# Changing a nanobody against ribosomal protein uS9

The target was small ribosomal subunit protein uS9: MSQNAAVYWGTGRRKCAIARVRLVPGSGELVINGRPGDEYLHFRQPLMSLAKAPLETLGLENQYNIIVNASGGGVAGQAGAIRLGIARALCELSPDNRRPLKVEGYLSRDPRAKERRKYGLKKARKAPQFSKR

The starting binder was a nanobody (VHH): EVQLVESGGGLVQAGESLRLSCAASGSTDGILSTGWYRQPPGKQREGVAAINRFDLTYYAESVKGRFAISKANAKNTVYLQMNSLRPEDTAVYYCKVFRRLTSYWGQGTQVTVSS

Computed backbone of the complex, before any changes:
């Protein structure tokens, strides 16, 4: 009988940073490049919060460990890449996760696109579903 | 800012049911998700169930099919229906809310399941 834990993968990019993320069942530990995630991010709580936000937005914070291979850019760029990677892994976990993650901008490398679509500035074009202001 | 009050805990026999409530007060606009966690005696706190603003629900494997999370938005209240309780479900149950990138926790309610 197989005792395989489910593993969900996602790759995120932010400028020069690349993060390969896998989510495995666990207690919410973050490990980046083999180091404790808080240590890797220099104990900067805003970066920790930014990276983990997709899990907390869904309510899954303490059900998965986050294992990351990150390279390129600085730690702030890497934290953004990790967030996108986590968001993509969560979509692999369930397609139903996509909408909440997209609305919060976690699936976009450019979160400004979320604000523009939400505001609905273009009515006569071709994307009428968000045209009301 | 957000205050959470859990209620509904108690002592029950195995096989029985309980419903926990988590009532949120204060600044409750912008809540993205609400979750139930539990801390069994002598063990670390673990996630049990969660519901988010799009009504998606998630459950720990050990409670799937027995527990159900739901919410009443008009009351700012989230419920955990716990059916077919087992002694290993004995724990202090905590409610957590994620709002504006901040987590808020309740003080906990004891659930004890005797054999």
């Amino acid at each position: 009988m197989s005792q395989n834990a489910a593993v969900y993968w996602g790759t995120g990019r932010r400028k020069c940073a690349i993060a390969r993320v896998r989510l495995v069942p666990g207690s919410g530990e973050l490990v980046i490049n083999g180091r404790p995630g808080d240590e890797y991010l220099h104990f900067r709580q805003p970066l920790m919060s930014l990276a983990k936000a997709p899990l907390e937005t869904l309510g899954l914070e303490n059900q998965y460990n986050i294992i990351v291979n990150a390279s390129g850019g600085g730690v702030a760029g890497q934290a953004g890449a990790i967030r996108l990677g986590i968001a993509r892994a969560l979509c692999e976990l369930s397609p139903d996760n996509r909408r909440p993650l997209k609305v919060e901008g976690y699936l976009s490398r450019d979160p400004r696109a979320k604000e523009r679509r939400k505001y609905g500035l273009k009515k006569a074009r071709k994307a009428p579903q968000f045209s009301k202001r | 800012e957000v205050q959470l009050v859990e209620s509904g805990g108690g002592l029950v026999q195995a096989g029985e049911s309980l419903r926990l409530s988590c009532a949120a007060s204060g600044s409750t606009d912008g809540i993205l998700s609400t979750g139930w966690y539990r801390q069994p005696p002598g063990k670390q706190r673990e996630g049990v169930a969660a519901i988010n603003r799009f009504d998606l629900t998630y459950y720990a494997e050990s409670v799937k099919g027995r527990f159900a999370i739901s919410k009443a938005n008009a009351k700012n209240t989230v419920y955990l229906q716990m059916n077919s309780l087992r002694p290993e479900d004995t724990a202090v149950y905590y409610c957590k809310v994620f709002r504006r990138l901040t987590s808020y926790w309740g003080q906990g309610t004891q659930v004890t399941v005797s054999s």

All structures and outcomes here were predicted by a structural model and, though plausible, remain untested. Numbering runs sequentially along each chain, without an antibody scheme.

The site comprised a target helix bearing E56, T57 and L58, the loop from G59 to Q63, and a helical patch spanning D96 to E104. The binder's CDR2 lay against target L58, G59 and L60 and reached across that patch. CDR1 met target E56, T57 and E104, CDR3 met target E56, T57 and E61, and framework Y37 rested on target N62.

Each trial was made from, and compared with, the best design so far, called the baseline.

## Trial 1: L56V+F98I

L56V+F98I was predicted to be strongly deleterious. Binder L56 had rested against target D96 and P100, and binder F98 against target E56 and T57. Both replacements were smaller and beta-branched, so they may have fallen short of those surfaces. The model found no reliable pose.

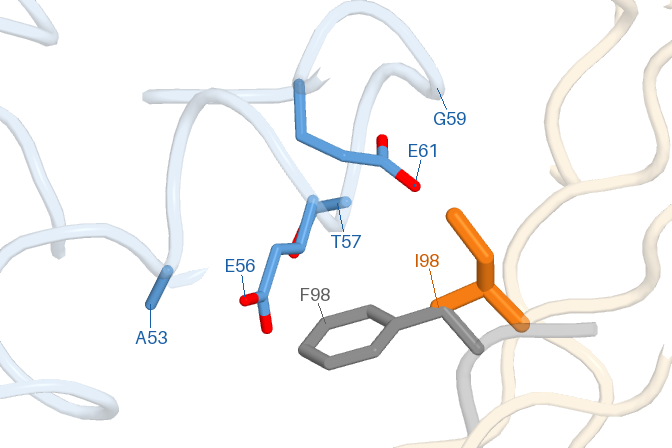
F98I near target E56 and T57, with the old side chain gray, the new one orange and target residues blue. These views use one predicted model apiece and draw its polar contacts as dashes; the text follows the consensus of the predictions, so the two can differ.

## Trial 2: L32I+R53I+S103R

With L32I+R53I+S103R, the nanobody was far less likely to bind, by the model. Binder L32 had touched target T57 and E104, binder R53 had formed a salt bridge with target E104, and binder S103 had hydrogen-bonded to target E56. Isoleucine cannot form a salt bridge, but without a dependable pose the cause remained open.

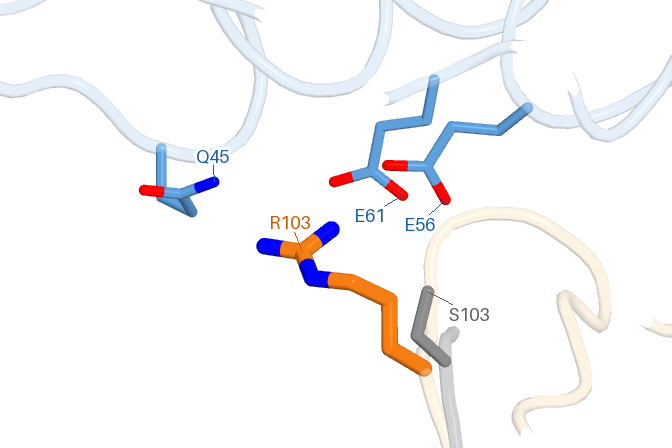
S103R laid onto the baseline pose, near target Q45, E56 and E61.

## Trial 3: N52F+L56Y

N52F+L56Y was predicted to diminish binding greatly. Binder N52 had sat against target L58, and binder L56 against target D96 and P100. The aromatic rings may have crowded this part of CDR2, and the variant could not be placed with confidence.

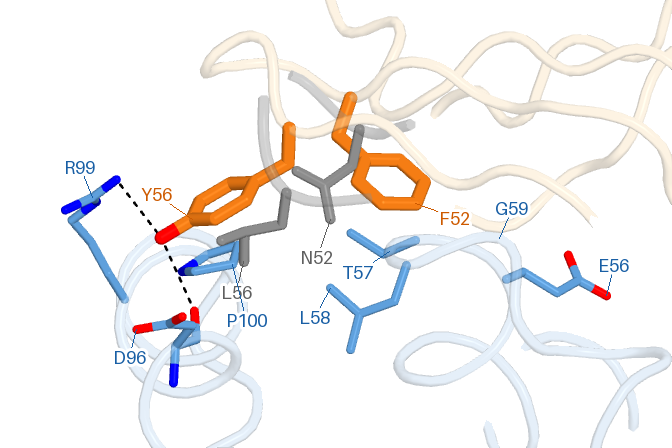
N52F+L56Y with target L58, D96 and P100.

## Trial 4: S33Q+F98H

The model rated S33Q+F98H much less likely to bind. Binder S33 had hydrogen-bonded to the backbone of target E56, a close approach that probably left little room for glutamine. Histidine offered target E56 and T57 a smaller, more polar ring than phenylalanine. No convincing pose emerged.

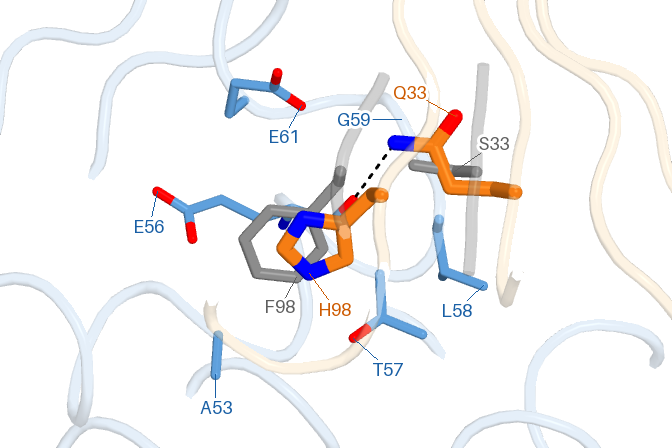
S33Q+F98H beside target A53, E56 and T57.

## Trial 5: L56T+F98H

For L56T+F98H, predicted binding diminished sharply. Both changes put polar groups where hydrophobic side chains had covered the target, at D96 and P100 and at E56 and T57. Burying a polar group without a partner is costly, which might explain the uncertain placement.

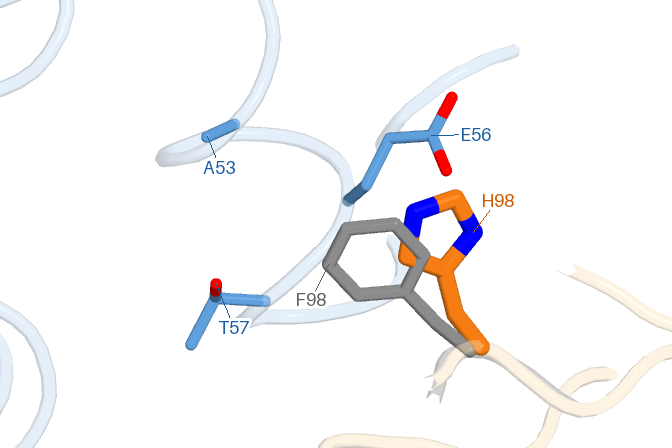
F98H laid onto the baseline pose, with target A53, E56 and T57.

## Trial 6: S33L+L56W

S33L+L56W came out as highly deleterious in the prediction. Leucine lacked the hydroxyl that had bonded to the backbone of target E56, while tryptophan brought considerable bulk toward target D96 and P100. Either could have accounted for the lack of a trustworthy pose.

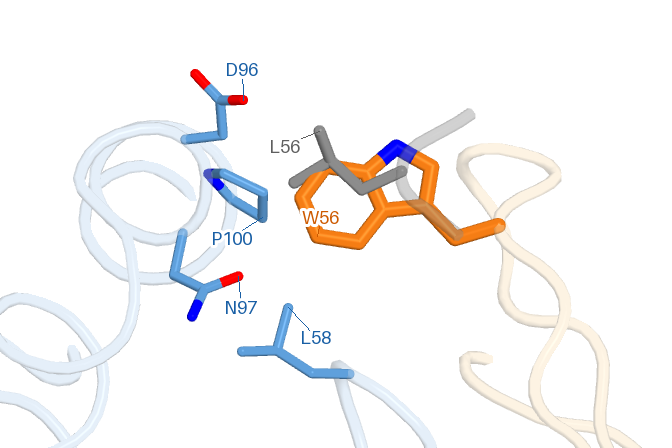
L56W among target L58, D96, N97 and P100.

## Trial 7: L32T+N52W+L56N

By the model, L32T+N52W+L56N made binding far less likely. The nanobody adopted a different pose, with its W52 against target R35 and P36, whereas its N52 had met target L58. Binder T32 and N56 kept no lasting contact, so the packing supplied by both leucines was gone.

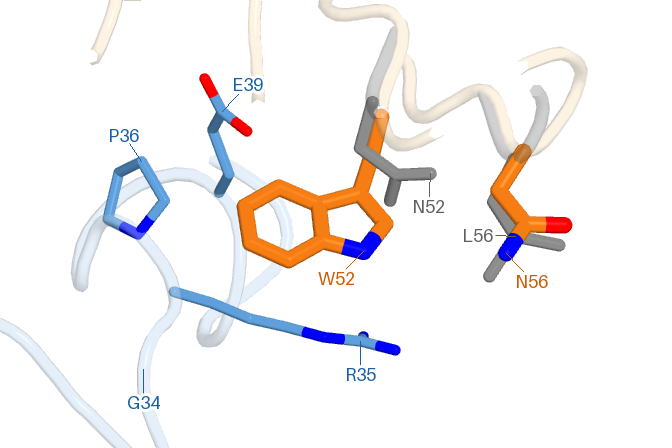
N52W+L56N near target R35 and P36, with the old binder laid onto the new pose.

## Trial 8: S33D+A50D

S33D+A50D was predicted to be severely deleterious. Binder S33 had bonded to the backbone of target E56, and binder A50 had fitted against target G59. Carboxylates in these close quarters, near the acidic target E56 and E61, plausibly met repulsion, although no pose was firm enough to show it.

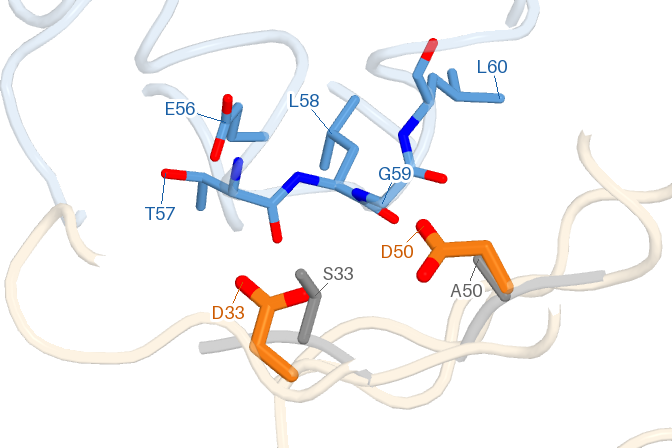
S33D+A50D laid onto the baseline pose, along target E56 to L60.

## Trial 9: A50P+Y59F+F98I

A50P+Y59F+F98I greatly diminished modelled binding. Binder Y59 had only grazed target Q63, so the other changes seemed likelier causes. Proline could have distorted the strand facing target G59, and isoleucine removed the ring covering target E56 and T57. The pose was unresolved.

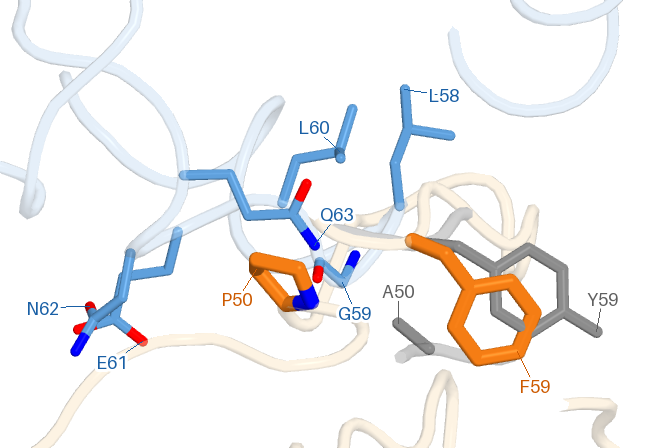
A50P+Y59F laid onto the baseline pose, along target L58 to Q63.

## Trial 10: N52W+L56S

N52W+L56S left the nanobody less likely to bind, by the model. In an altered pose, binder W52 lay against target R35 and E39 and hydrogen-bonded to the latter, while binder S56 had no steady partner. These contacts apparently did not compensate for the former packing against target L58, D96 and P100.

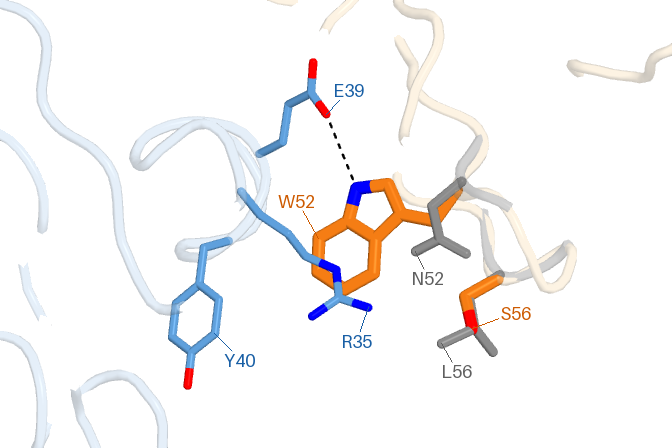
N52W+L56S near target R35, E39 and Y40, with the old binder laid onto the new pose.

## Trial 11: Y58F+F98R

The prediction for Y58F+F98R was strongly deleterious. Binder Y58 had leaned on target L58 and L60 and hydrogen-bonded to target N97; phenylalanine kept the ring without the hydroxyl. Arginine at binder position 98 might have paired with target E56, but it gave up an aromatic face, and no reliable pose was found.

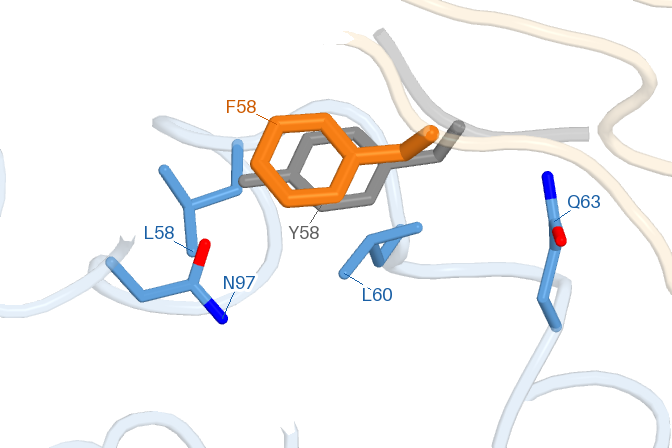
Y58F with target L58, L60, Q63 and N97.

## Trial 12: L32T+Y58F+F98I

L32T+Y58F+F98I was predicted to diminish binding heavily. It shortened binder side chains that had covered target T57 and removed the hydroxyl available to target N97. The model could not settle on a placement, and the starting design remained the baseline.

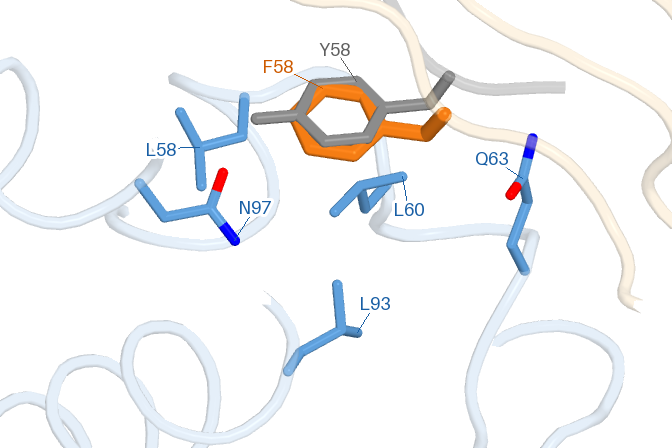
Y58F among target L58, L60, L93 and N97.

## Trial 13: F54Y+Y58N

F54Y+Y58N was predicted to boost binding and became the baseline. Binder F54 had contacted target R99, P100 and V103; tyrosine stayed on target P100 and added a hydrogen bond to target E104. Binder N58 gave up the contacts with target L58 and N97, still met target L60, and hydrogen-bonded to the backbone of target G59.

Elsewhere, binder N52 gained a hydrogen bond to the backbone of target L58, while binder R53 lost its salt bridge with target E104. Short amides seemed to suit this accessible target backbone, though neither change was tested alone.

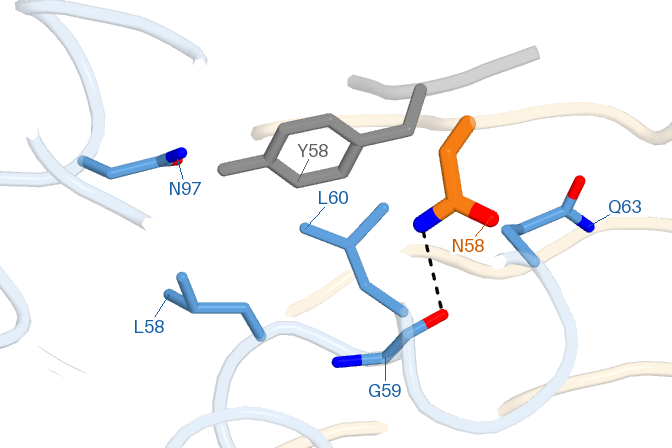
Y58N beside target L58, G59, L60 and N97.

## Trial 14: Y54D+Y59W

Y54D+Y59W was predicted to be roughly neutral and was not kept. The pose changed: binder D54 lost the tyrosine's contacts with target P100 and E104, and binder W59 brushed target H42 and F43 instead of Q63. The contacts did not explain why the prediction held level.

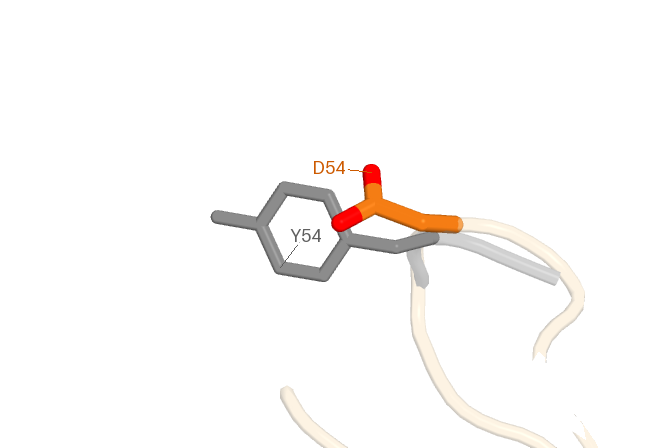
Y54D with the old binder laid onto the new pose and no target residue near enough to draw.

## Trial 15: D29S+L56M

With D29S+L56M, the design was more likely to bind, by the model, and both changes were carried forward. In the baseline, binder L56 had rested only on target D96; the flexible methionine reached target N97 as well. Binder position 29 had no steady contact before or after, though shedding a negative charge could have helped against an acidic site.

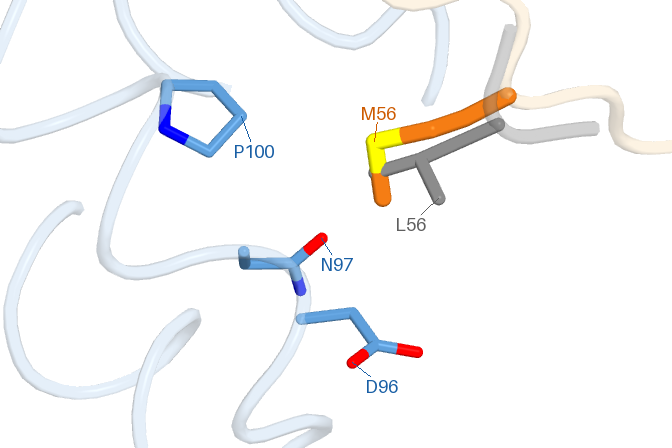
L56M with target D96, N97 and P100.

## Trial 16: R53K+K96R+S103I

R53K+K96R+S103I was predicted to be beneficial and became the baseline. Binder K53 formed a salt bridge with target E104, which the arginine had by then only skimmed. Binder R96 preserved the salt bridges with target E56 and E61 and added packing against the latter.

Binder position 103 made only glancing contact with target E56 either way, and binder S33 lost its hydrogen bond to that residue's backbone. Better-fitting positive side chains probably outweighed this loss, but the changes were not separated.

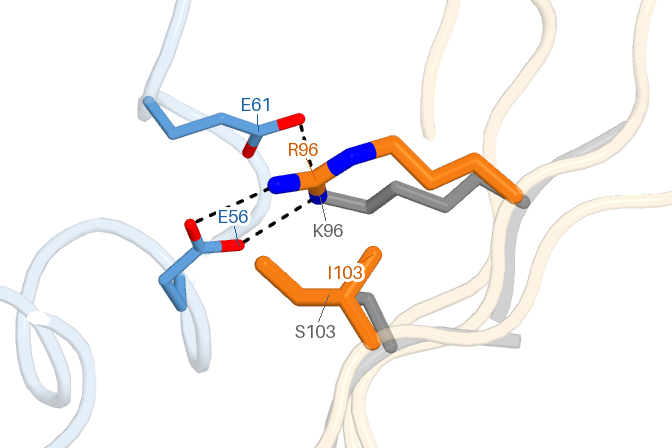
K96R+S103I with target E56 and E61.

## Trial 17: Y54F+N58T

Y54F+N58T made the design much less likely to bind, by the model. In a different pose, binder F54 had no lasting contact and binder T58 lay against target H42 and F43. The hydroxyl and amide that had bonded to target E104 and the G59 backbone were gone, suggesting that one or both had helped hold the baseline in place.

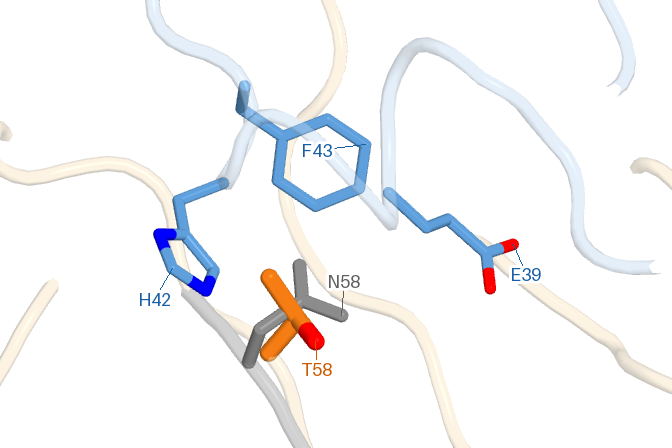
N58T near target E39, H42 and F43, with the old binder laid onto the new pose.

## Trial 18: S33N+M56N

S33N+M56N was predicted to be highly deleterious. Binder S33 had lightly touched target E56 through G59, where a larger residue may not have fitted. Binder M56 had lain against target D96, and asparagine was shorter and more polar. No dependable pose resulted, and the baseline stood.

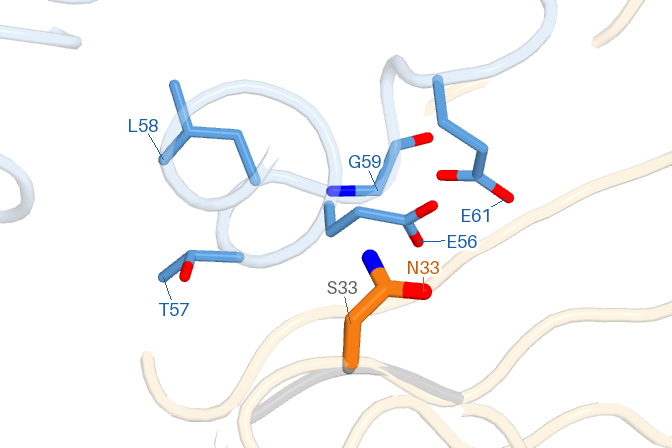
S33N laid onto the baseline pose, near target E56, T57, L58 and G59.

## The final design: D29S+R53K+F54Y+L56M+Y58N+K96R+S103I

The best design came from trial 16: EVQLVESGGGLVQAGESLRLSCAASGSTSGILSTGWYRQPPGKQREGVAAINKYDMTNYAESVKGRFAISKANAKNTVYLQMNSLRPEDTAVYYCRVFRRLTIYWGQGTQVTVSS

By the model, it was far more likely to bind than the start, and its interface was confidently placed.

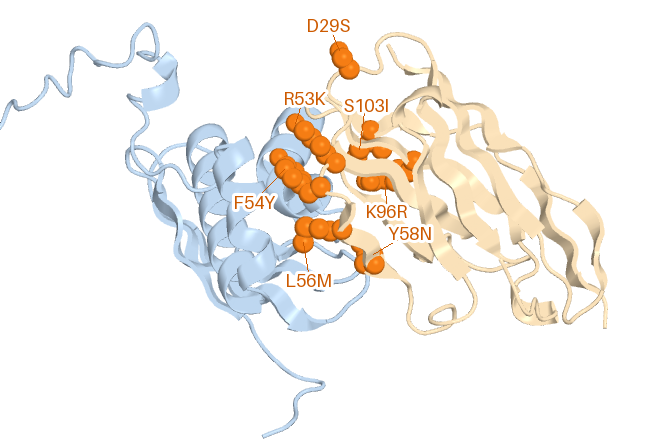
The whole final complex, with the target pale blue, the binder pale orange and side chains that differ from the start as orange spheres.

## What this target wanted

The predictions favored positive side chains facing the target's glutamates: binder K53 at target E104, and binder R96 at target E56 and E61. Along target L58 and G59, they favored a small binder A50 and short amides, binder N52 and N58, that bonded to the backbone. Binder Y54 combined a ring against target P100 with a hydrogen bond to target E104.

Hydrophobic packing came from binder F98 over target A53, E56 and T57, binder L32 on target T57, and a flexible binder M56 on target D96. Binder Y37 also hydrogen-bonded to target E61, and the backbone of binder L101 to target S49.

The predictions disfavored variants that enlarged binder S33 or A50, put an aromatic ring at position 52, replaced L32 or F98, or made position 56 short, polar or aromatic. Every trial combined changes, so these preferences remained inferences about individual positions.